The starting design was a 94-residue helical minibinder directed at L-dopachrome isomerase from the pear hybrid Pyrus ussuriensis x Pyrus communis.

Target sequence: MPTFNLFTDVPVDGVVASDILKDATKAVSKIIGKPESYVMILLNRTLPIASACTEEPAVYAELISIGSIGPGVNEKLSSTIAEVLETKLSIDSSRSYIKFYDVERSFFGFNGSTF

Starting binder: NNLTPEERRAALRRLRREARANLTEAMALIPSGVISALYHIMEALNYARAAVLTSGDPADDARFTAFLEANADVDPLDKDDLRRLIRSFQRLLQ

This is the structural model for those sequences.
């Protein structure tokens, strides 16, 4: 169950937010190789961010997955998501960060249990 | 992609066998262990994706992508949905 958590200082309106959620879901599904119904995307918008000593538009993100990630996949996710955010939110890719978490099944809760 | 053609074929056979084994386990678990079945489906997906990457064949990538798109709406807790997903996935791996 891939979970992608996005944090940005950009005030994203509801139409653009919905579009980003759809695009991110498709990208994560294709690149990680899971059905879209297995993907969760969170968009946290309009949060104060300072990076490189400025408050210019930026993104921090986390991708949590039970396996299916590694050097090649992570590079593809990083580039694809940066392109989506640059296109949709005008965030320079040099100000987009993503951290990847490969978690064991027992460290991921779902439906009142673990996997 | 530094594998000889024979090494690539052997790796593909192993990855697809592991995917199929996980699907067999998932099907057996559905009556009483839906979340454990779901985990084995996810493992099968991991092995199948590794097989696509190992083959490097665009046709394999396209078939896997189409399979994911065809199952985009699968409810991870609905037993009938999971059974249909597993059967479709087994056909993909034939």
């Amino acid at each position: 169950m891939p979970t992608f958590n996005l944090f940005t200082d950009v005030p994203v309106d509801g139409v653009v937010a919905s579009d980003i959620l759809k695009d991110a879901t498709k990208a994560v599904s294709k690149i990680i190789g899971k059905p879209e119904s297995y993907v969760m995307i969170l968009l946290n918008r309009t949060l104060p961010i300072a990076s490189a000593c400025t408050e210019e538009p930026a993104v921090y993100a986390e991708l949590i997955s039970i396996g299916s990630i590694g050097p090649g996949v992570n590079e593809k996710l990083s580039s694809t998501i940066a392109e989506v955010l640059e296109t949709k939110l005008s965030i320079d890719s040099s100000r987009s960060y993503i951290k990847f978490y490969d978690v064991e099944r027992s460290f991921f809760g779902f439906n009142g249990s673990t996997f | 992609n530094n594998l000889t053609p024979e090494e690539r074929r052997a790796a593909l056979r192993r990855l697809r066998r592991e995917a199929r084994a996980n699907l067999t386990e998932a099907m057996a678990l559905i009556p009483s262990g839906v979340i454990s079945a779901l985990y084995h489906i996810m493992e099968a997906l991991n092995y199948a994706r590794a097989a696509v990457l190992t083959s490097g064949d665009p046709a394999d990538d396209a078939r896997f992508t189409a399979f994911l798109e065809a199952n985009a709406d699968v409810d991870p807790l609905d037993k009938d949905d999971l059974r249909r997903l597993i059967r479709s996935f087994q056909r993909l791996l034939q």

The binder's second helix lay across the target's Met1, Lys34, Tyr38, Phe110 and Phe115. Its third helix and the following loop ran along the target from Lys30 to Ser37, and the loop also reached Phe110 and Asn111. All structures and binding effects here were model predictions, and experiments might disagree. Each mutant was compared with its parent, the best design up to that point.

## Mutant 1

The first mutant combined p.Ile35Leu, p.Val74Ala, p.Leu77Glu and p.Leu82Ile. Ile35 had rested on target Phe115, Val74's backbone had hydrogen-bonded to target Ser37, Leu77 had covered target Phe110 and Asn111, and Leu82 had grazed target Tyr38.

The mutant was predicted to bind more loosely and was dropped. No reliable pose emerged. A carboxylate beside target Phe110 may have been costly, but it was not tested alone.

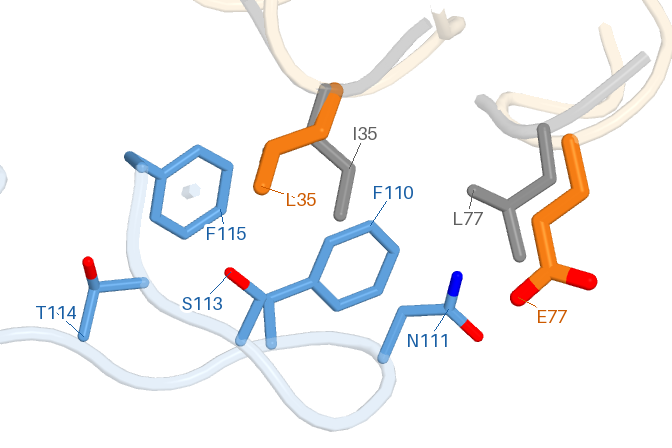
p.Ile35Leu and p.Leu77Glu, overlaid on the parent's pose near target Phe110 and Phe115, with old side chains gray, new ones orange and target residues blue. These views use one predicted model apiece and draw its polar contacts as dashes; only those that persist from model to model count as bonds in the text.

## Mutant 2

Next, p.Val74Ala alone shortened the loop residue whose backbone bonded to target Ser37.

Carrying it, the binder was greatly improved in predicted binding and became the parent. The bond persisted, binder Pro76 shifted from target Phe110 to Tyr38, and binder Asn46 gained a hydrogen bond to the backbone of target Ile66. The smaller side chain probably let the loop settle better.

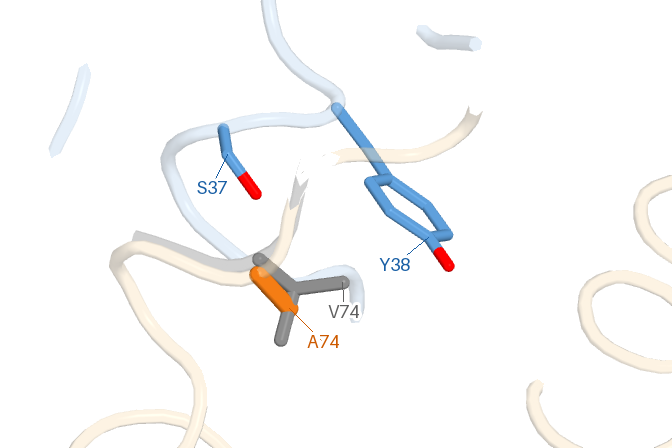
p.Val74Ala beside target Ser37 and Tyr38.

## Mutant 3

In helix 2, p.Ser36Lys replaced a serine that scarcely reached target Arg105.

The computed interaction was essentially unaffected, and the parent stayed. Lys36 hydrogen-bonded to the backbone of target Phe115 but brought its positive charge near Arg105, so attraction and repulsion may have cancelled.

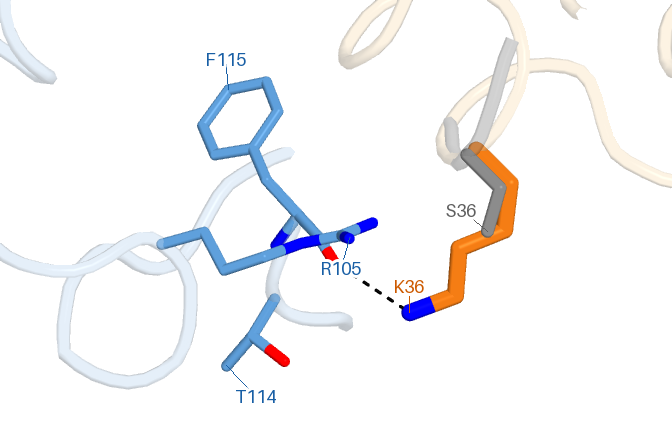
p.Ser36Lys with target Arg105, Thr114 and Phe115.

## Mutant 4

The mutation p.Asn46Leu removed a helix 2 amide that hydrogen-bonded to target Lys34 and the Ile66 backbone and lay against Ser68.

Its predicted effect was strongly unfavorable, and it was discarded. The complex could not be placed with confidence. Leucine is similar in size but has no polar side-chain atoms, suggesting that the hydrogen bonds mattered.

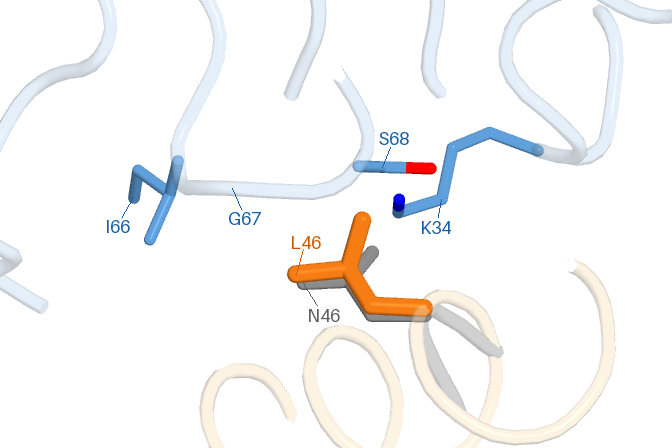
p.Asn46Leu, overlaid on the parent's pose near target Lys34, Ile66 and Ser68.

## Mutant 5

This mutant joined p.Leu38Glu, p.Met42Leu, p.Leu45Gln and p.Leu82Met. Leu38 and Met42 had shared the target patch around Met1, Tyr38 and Phe115, Leu45 had leaned on target Lys34, and Leu82 was peripheral.

With these adopted, modelled binding became much looser, so none was kept. There was no dependable pose. Burying Glu38 among aromatic rings was a plausible cause, though not an isolated one.

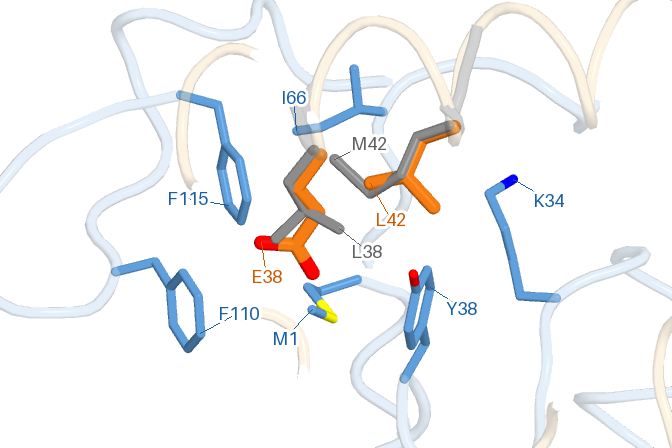
p.Met42Leu and p.Leu38Glu, overlaid on the parent's pose near target Met1, Tyr38 and Phe115.

## Mutant 6

With p.Leu45His, an imidazole replaced the helix 2 leucine lying against target Lys34.

Relative to the parent, which was retained, predicted binding was severely impaired. His45 touched target Lys34 and Pro35 and hydrogen-bonded to the Gly33 backbone. These added contacts did not explain the loss; perhaps a rigid, polar ring suited the lysine's hydrocarbon stem less well.

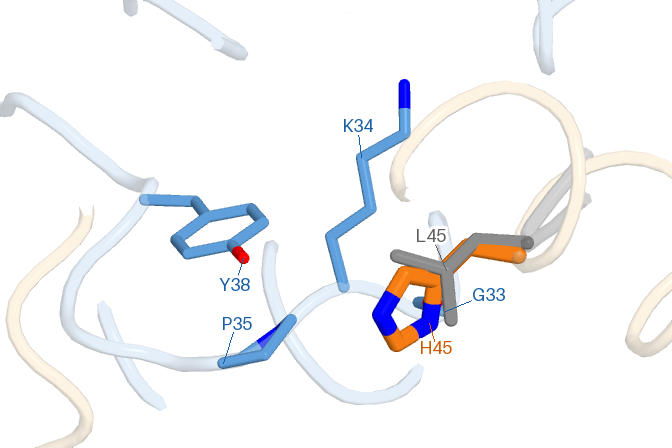
p.Leu45His with target Gly33, Lys34 and Pro35.

## Mutant 7

Here p.Arg49Asn, p.Asn71His, p.Ala74Val and p.Leu85Tyr came together. Arg49 had bonded to the backbone of target Ile31 and Ala74 to target Ser37, while Asn71 and Leu85 had brushed target Pro35.

The set was computed to be highly unfavorable and was abandoned. Asn49 bonded to the backbones of target Ile31 and Ile32, and Val74 and Tyr85 pressed on target Pro35. Restoring valine reversed the gainful mutation of mutant 2, making it the likeliest cause.

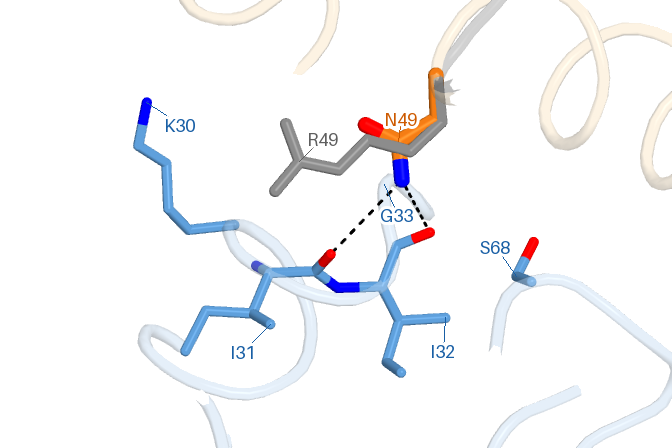
p.Arg49Asn beside target Ile31 and Ile32.

## Mutant 8

The mutations were p.Leu38Met, p.Asp73Asn, p.Ala74Glu and p.Leu77Thr. Leu38 had occupied the target's aromatic patch, Asp73 and Ala74 had adjoined target Ser37, and Leu77 had met target Phe110 and Asn111.

The predicted effect was markedly adverse, and the parent stood. Met38 kept leucine's partners and Thr77 kept only Phe110, while binder Asn46 lost its bond to target Ile66. That bond had arrived with Ala74, so enlarging this residue may have unsettled the fit.

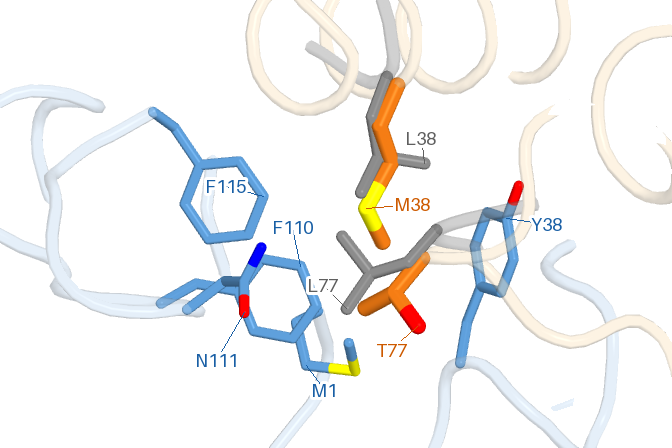
p.Leu38Met and p.Leu77Thr with target Tyr38, Phe110 and Asn111.

## Mutant 9

This mutant carried p.Ile35Val, p.Arg49Asn, p.Thr65Asp and p.Leu77Ala. On the target, Ile35 had touched Asn111 and Phe115, Arg49 had bonded to the Ile31 backbone, Thr65 had bonded to Lys30, and Leu77 had touched Phe110 and Asn111.

Once these were adopted, the binder was expected to bind more tightly, and it became the parent. Asp65 and binder Asp61, both in helix 3, formed salt bridges with target Lys30. Asn49 engaged the target's Ile31 and Ile32 backbones, Val35 met its Ser113 and Phe115, and Ala77 retained its Phe110. Charge pairing plausibly helped, but the credit belonged to the set.

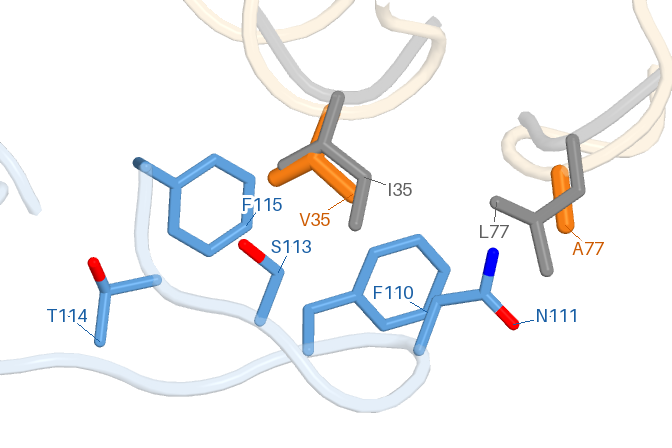
p.Ile35Val and p.Leu77Ala near target Phe110, Ser113 and Phe115.

## Mutant 10

The next combination was p.Met42Ala, p.Asn49Arg, p.Phe64Lys and p.Leu85Ile. Met42 had spanned target Met1, Lys34, Tyr38 and Phe115, Asn49 had bonded to the target backbone, Phe64 had covered target Gly33, and Leu85 was marginal.

Predicted binding was badly impaired, and the mutant was set aside. Its pose was uncertain. Alanine could have left a central cavity, and Lys64 added positive charge near the target's lysines.

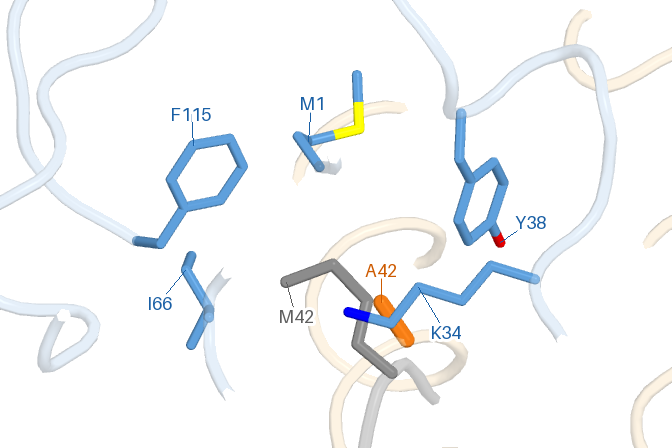
p.Met42Ala amid target Met1, Lys34, Tyr38 and Phe115.

## Mutant 11

The single mutation p.Leu45Arg replaced a leucine now resting on target Lys34 and Tyr38.

The modelled interaction was far less favorable, and the parent remained. No trustworthy pose resulted. Arginine presumably disrupted nonpolar packing and was repelled by Lys34.

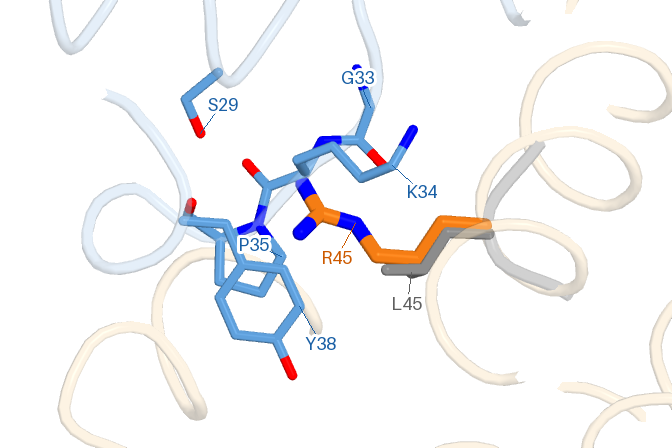
p.Leu45Arg, overlaid on the parent's pose near target Lys34 and Tyr38.

## Mutant 12

This mutant united p.Leu45Tyr, p.Phe64Trp, p.Asn71Asp and p.Leu85Asp. Leu45 had contacted target Lys34 and Tyr38, Phe64 had lain on target Gly33, and the other two had skimmed target Pro35.

The computed effect was unfavorable, and it was not pursued. Tyr45 and Asp71 reached target Pro35, but Trp64 drew away from Gly33, Asp85 lost contact, and binder Ala72 lost its backbone pairing with target Ser37. The larger rings may have displaced helix 3.

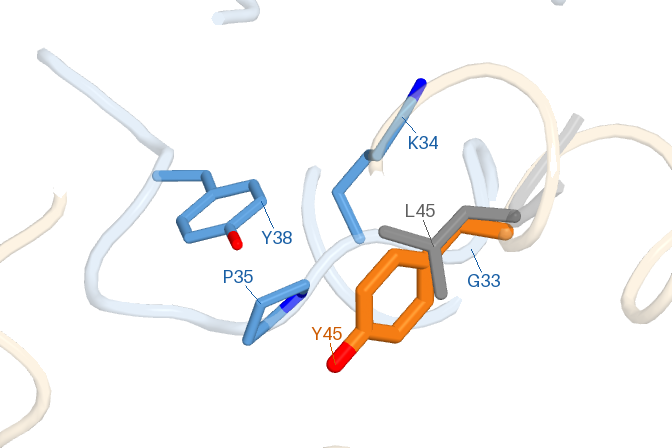
p.Leu45Tyr with target Lys34, Pro35 and Tyr38.

## Mutant 13

The mutations were p.Val35Ile, p.Leu45Lys, p.Ala72Met and p.Asp73Ser. Val35 had touched target Ser113 and Phe115, Leu45 target Lys34 and Tyr38, and Ala72 target Glu36 and Ser37, with Asp73 barely engaged.

With them, predicted binding was much looser, and the parent was kept. No convincing pose was found. Lys45 echoed the positive charge of mutant 11, although the other mutations may have contributed.

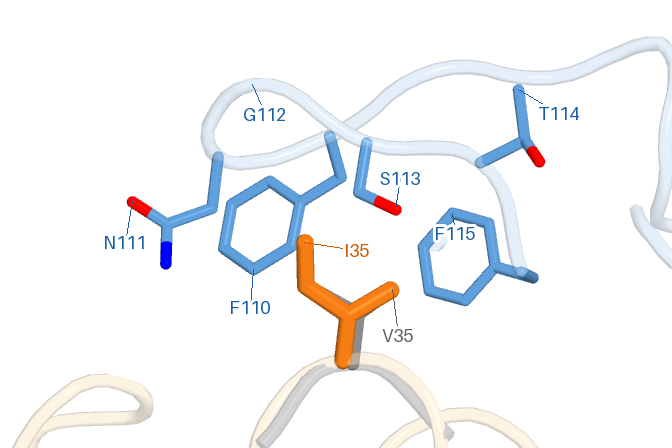
p.Val35Ile, overlaid on the parent's pose near target Ser113 and Phe115.

## Mutant 14

In helix 2, p.Tyr39Ala removed a ring that lay against target Arg105 and Phe115.

The mutant was impaired in predicted binding and was not retained. Ala39 only grazed Arg105, and binder Ala77 left target Phe110. Lost ring packing was a possible but unproven cause.

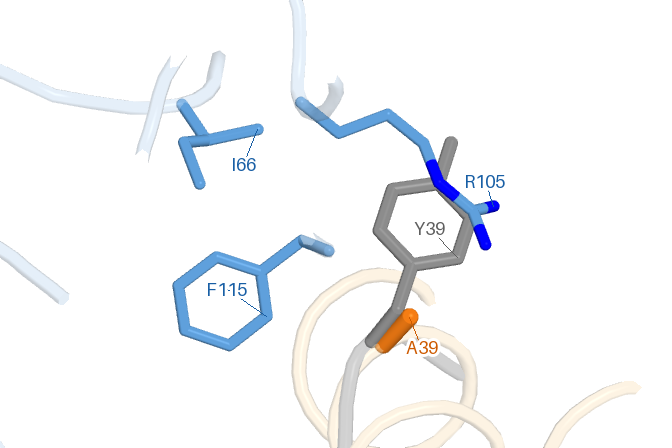
p.Tyr39Ala near target Arg105 and Phe115.

## Mutant 15

The mutation p.Ser36Lys returned in the current parent, where Ser36 had no steady target contact.

It had no appreciable computed effect and was left out. Lys36 hydrogen-bonded to target Thr114 and Phe115, but again approached Arg105, whose like charge probably offset the gain.

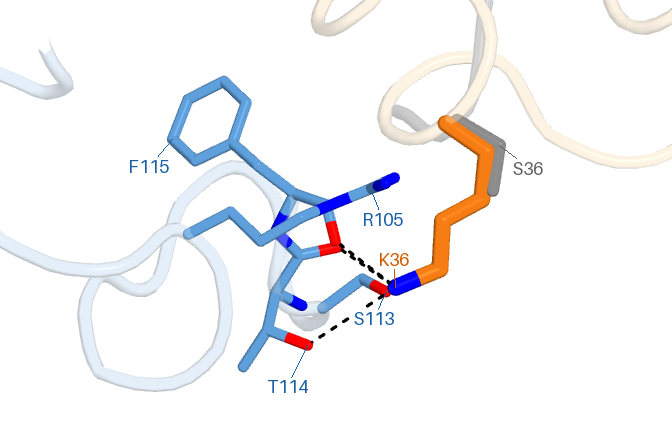
p.Ser36Lys beside target Arg105, Thr114 and Phe115.

## Mutant 16

With p.Tyr39Gly, the side chain resting on target Arg105 and Phe115 was deleted entirely.

The predicted effect was roughly neutral, and the parent stayed. Gly39 hardly touched either residue, but binder Glu43 reached target Arg105 and binder Met42 traded target Tyr38 for Ile66. This rearrangement may have compensated, so ring loss alone could not explain the alanine result.

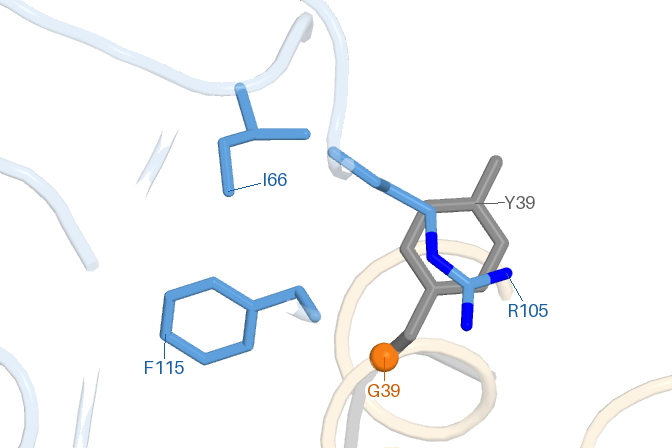
p.Tyr39Gly near target Ile66, Arg105 and Phe115.

## Mutant 17

This mutant combined p.Met42Asp, p.Ala72Pro, p.Ala77Leu and p.Leu85Phe. Met42 had filled the central patch, Ala72 had paired with the backbone of target Ser37, Ala77 had touched target Phe110, and Leu85 had brushed target Pro35.

Once they were introduced, modelled binding was far looser, and they were rejected. Asp42 formed a salt bridge with target Lys34 but lost target Tyr38 and Phe115. Pro72, lacking an amide hydrogen, no longer bonded to Ser37. These losses probably outweighed the added packing of Leu77 and Phe85.

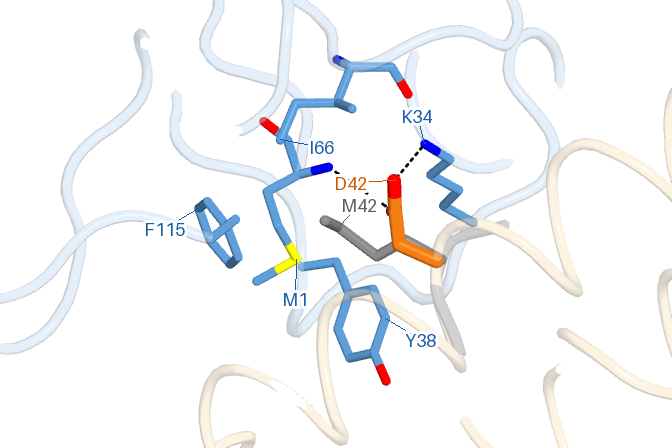
p.Met42Asp with target Met1, Lys34, Tyr38 and Phe115.

## The resulting design

The best design was mutant 9, carrying p.Ile35Val, p.Arg49Asn, p.Thr65Asp, p.Val74Ala and p.Leu77Ala. It had a confidently modelled interface and was predicted to bind far better than the start.

Final binder: NNLTPEERRAALRRLRREARANLTEAMALIPSGVVSALYHIMEALNYANAAVLTSGDPADDARFDAFLEANADADPADKDDLRRLIRSFQRLLQ

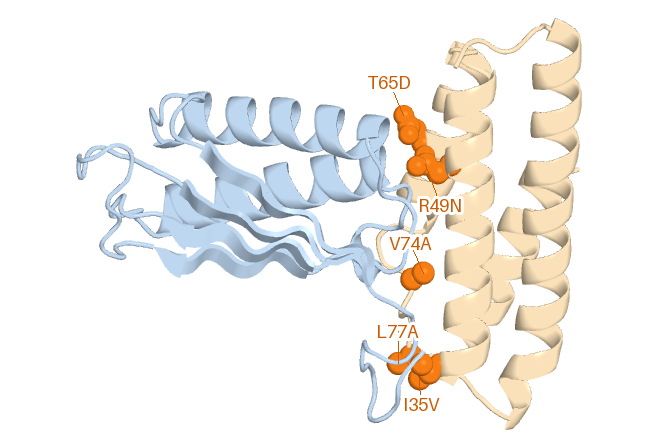
The final complex, with the target pale blue, the binder pale orange and side chains differing from the start as orange spheres.

The predictions favored nonpolar binder residues, Leu38, Met42 and Leu45, over the target's Met1, Tyr38, Phe110, Phe115 and the stem of Lys34. Beside them, they favored Asn46 for hydrogen bonding to target Lys34, and a small Ala74 in the loop that paired with target Ser37 through Ala72. As a group, they also favored Val35, Ala77, Asn49 against the target backbone, and Asp65 joining Asp61 at target Lys30.

They disfavored histidine or arginine at binder position 45 and leucine at 46. Less certainly, because the mutations came in sets, they disfavored charge at 38 or 42, alanine at 42, larger residues at 74 and proline at 72. Lysine at 36, near target Arg105, offered no predicted gain despite its new hydrogen bonds.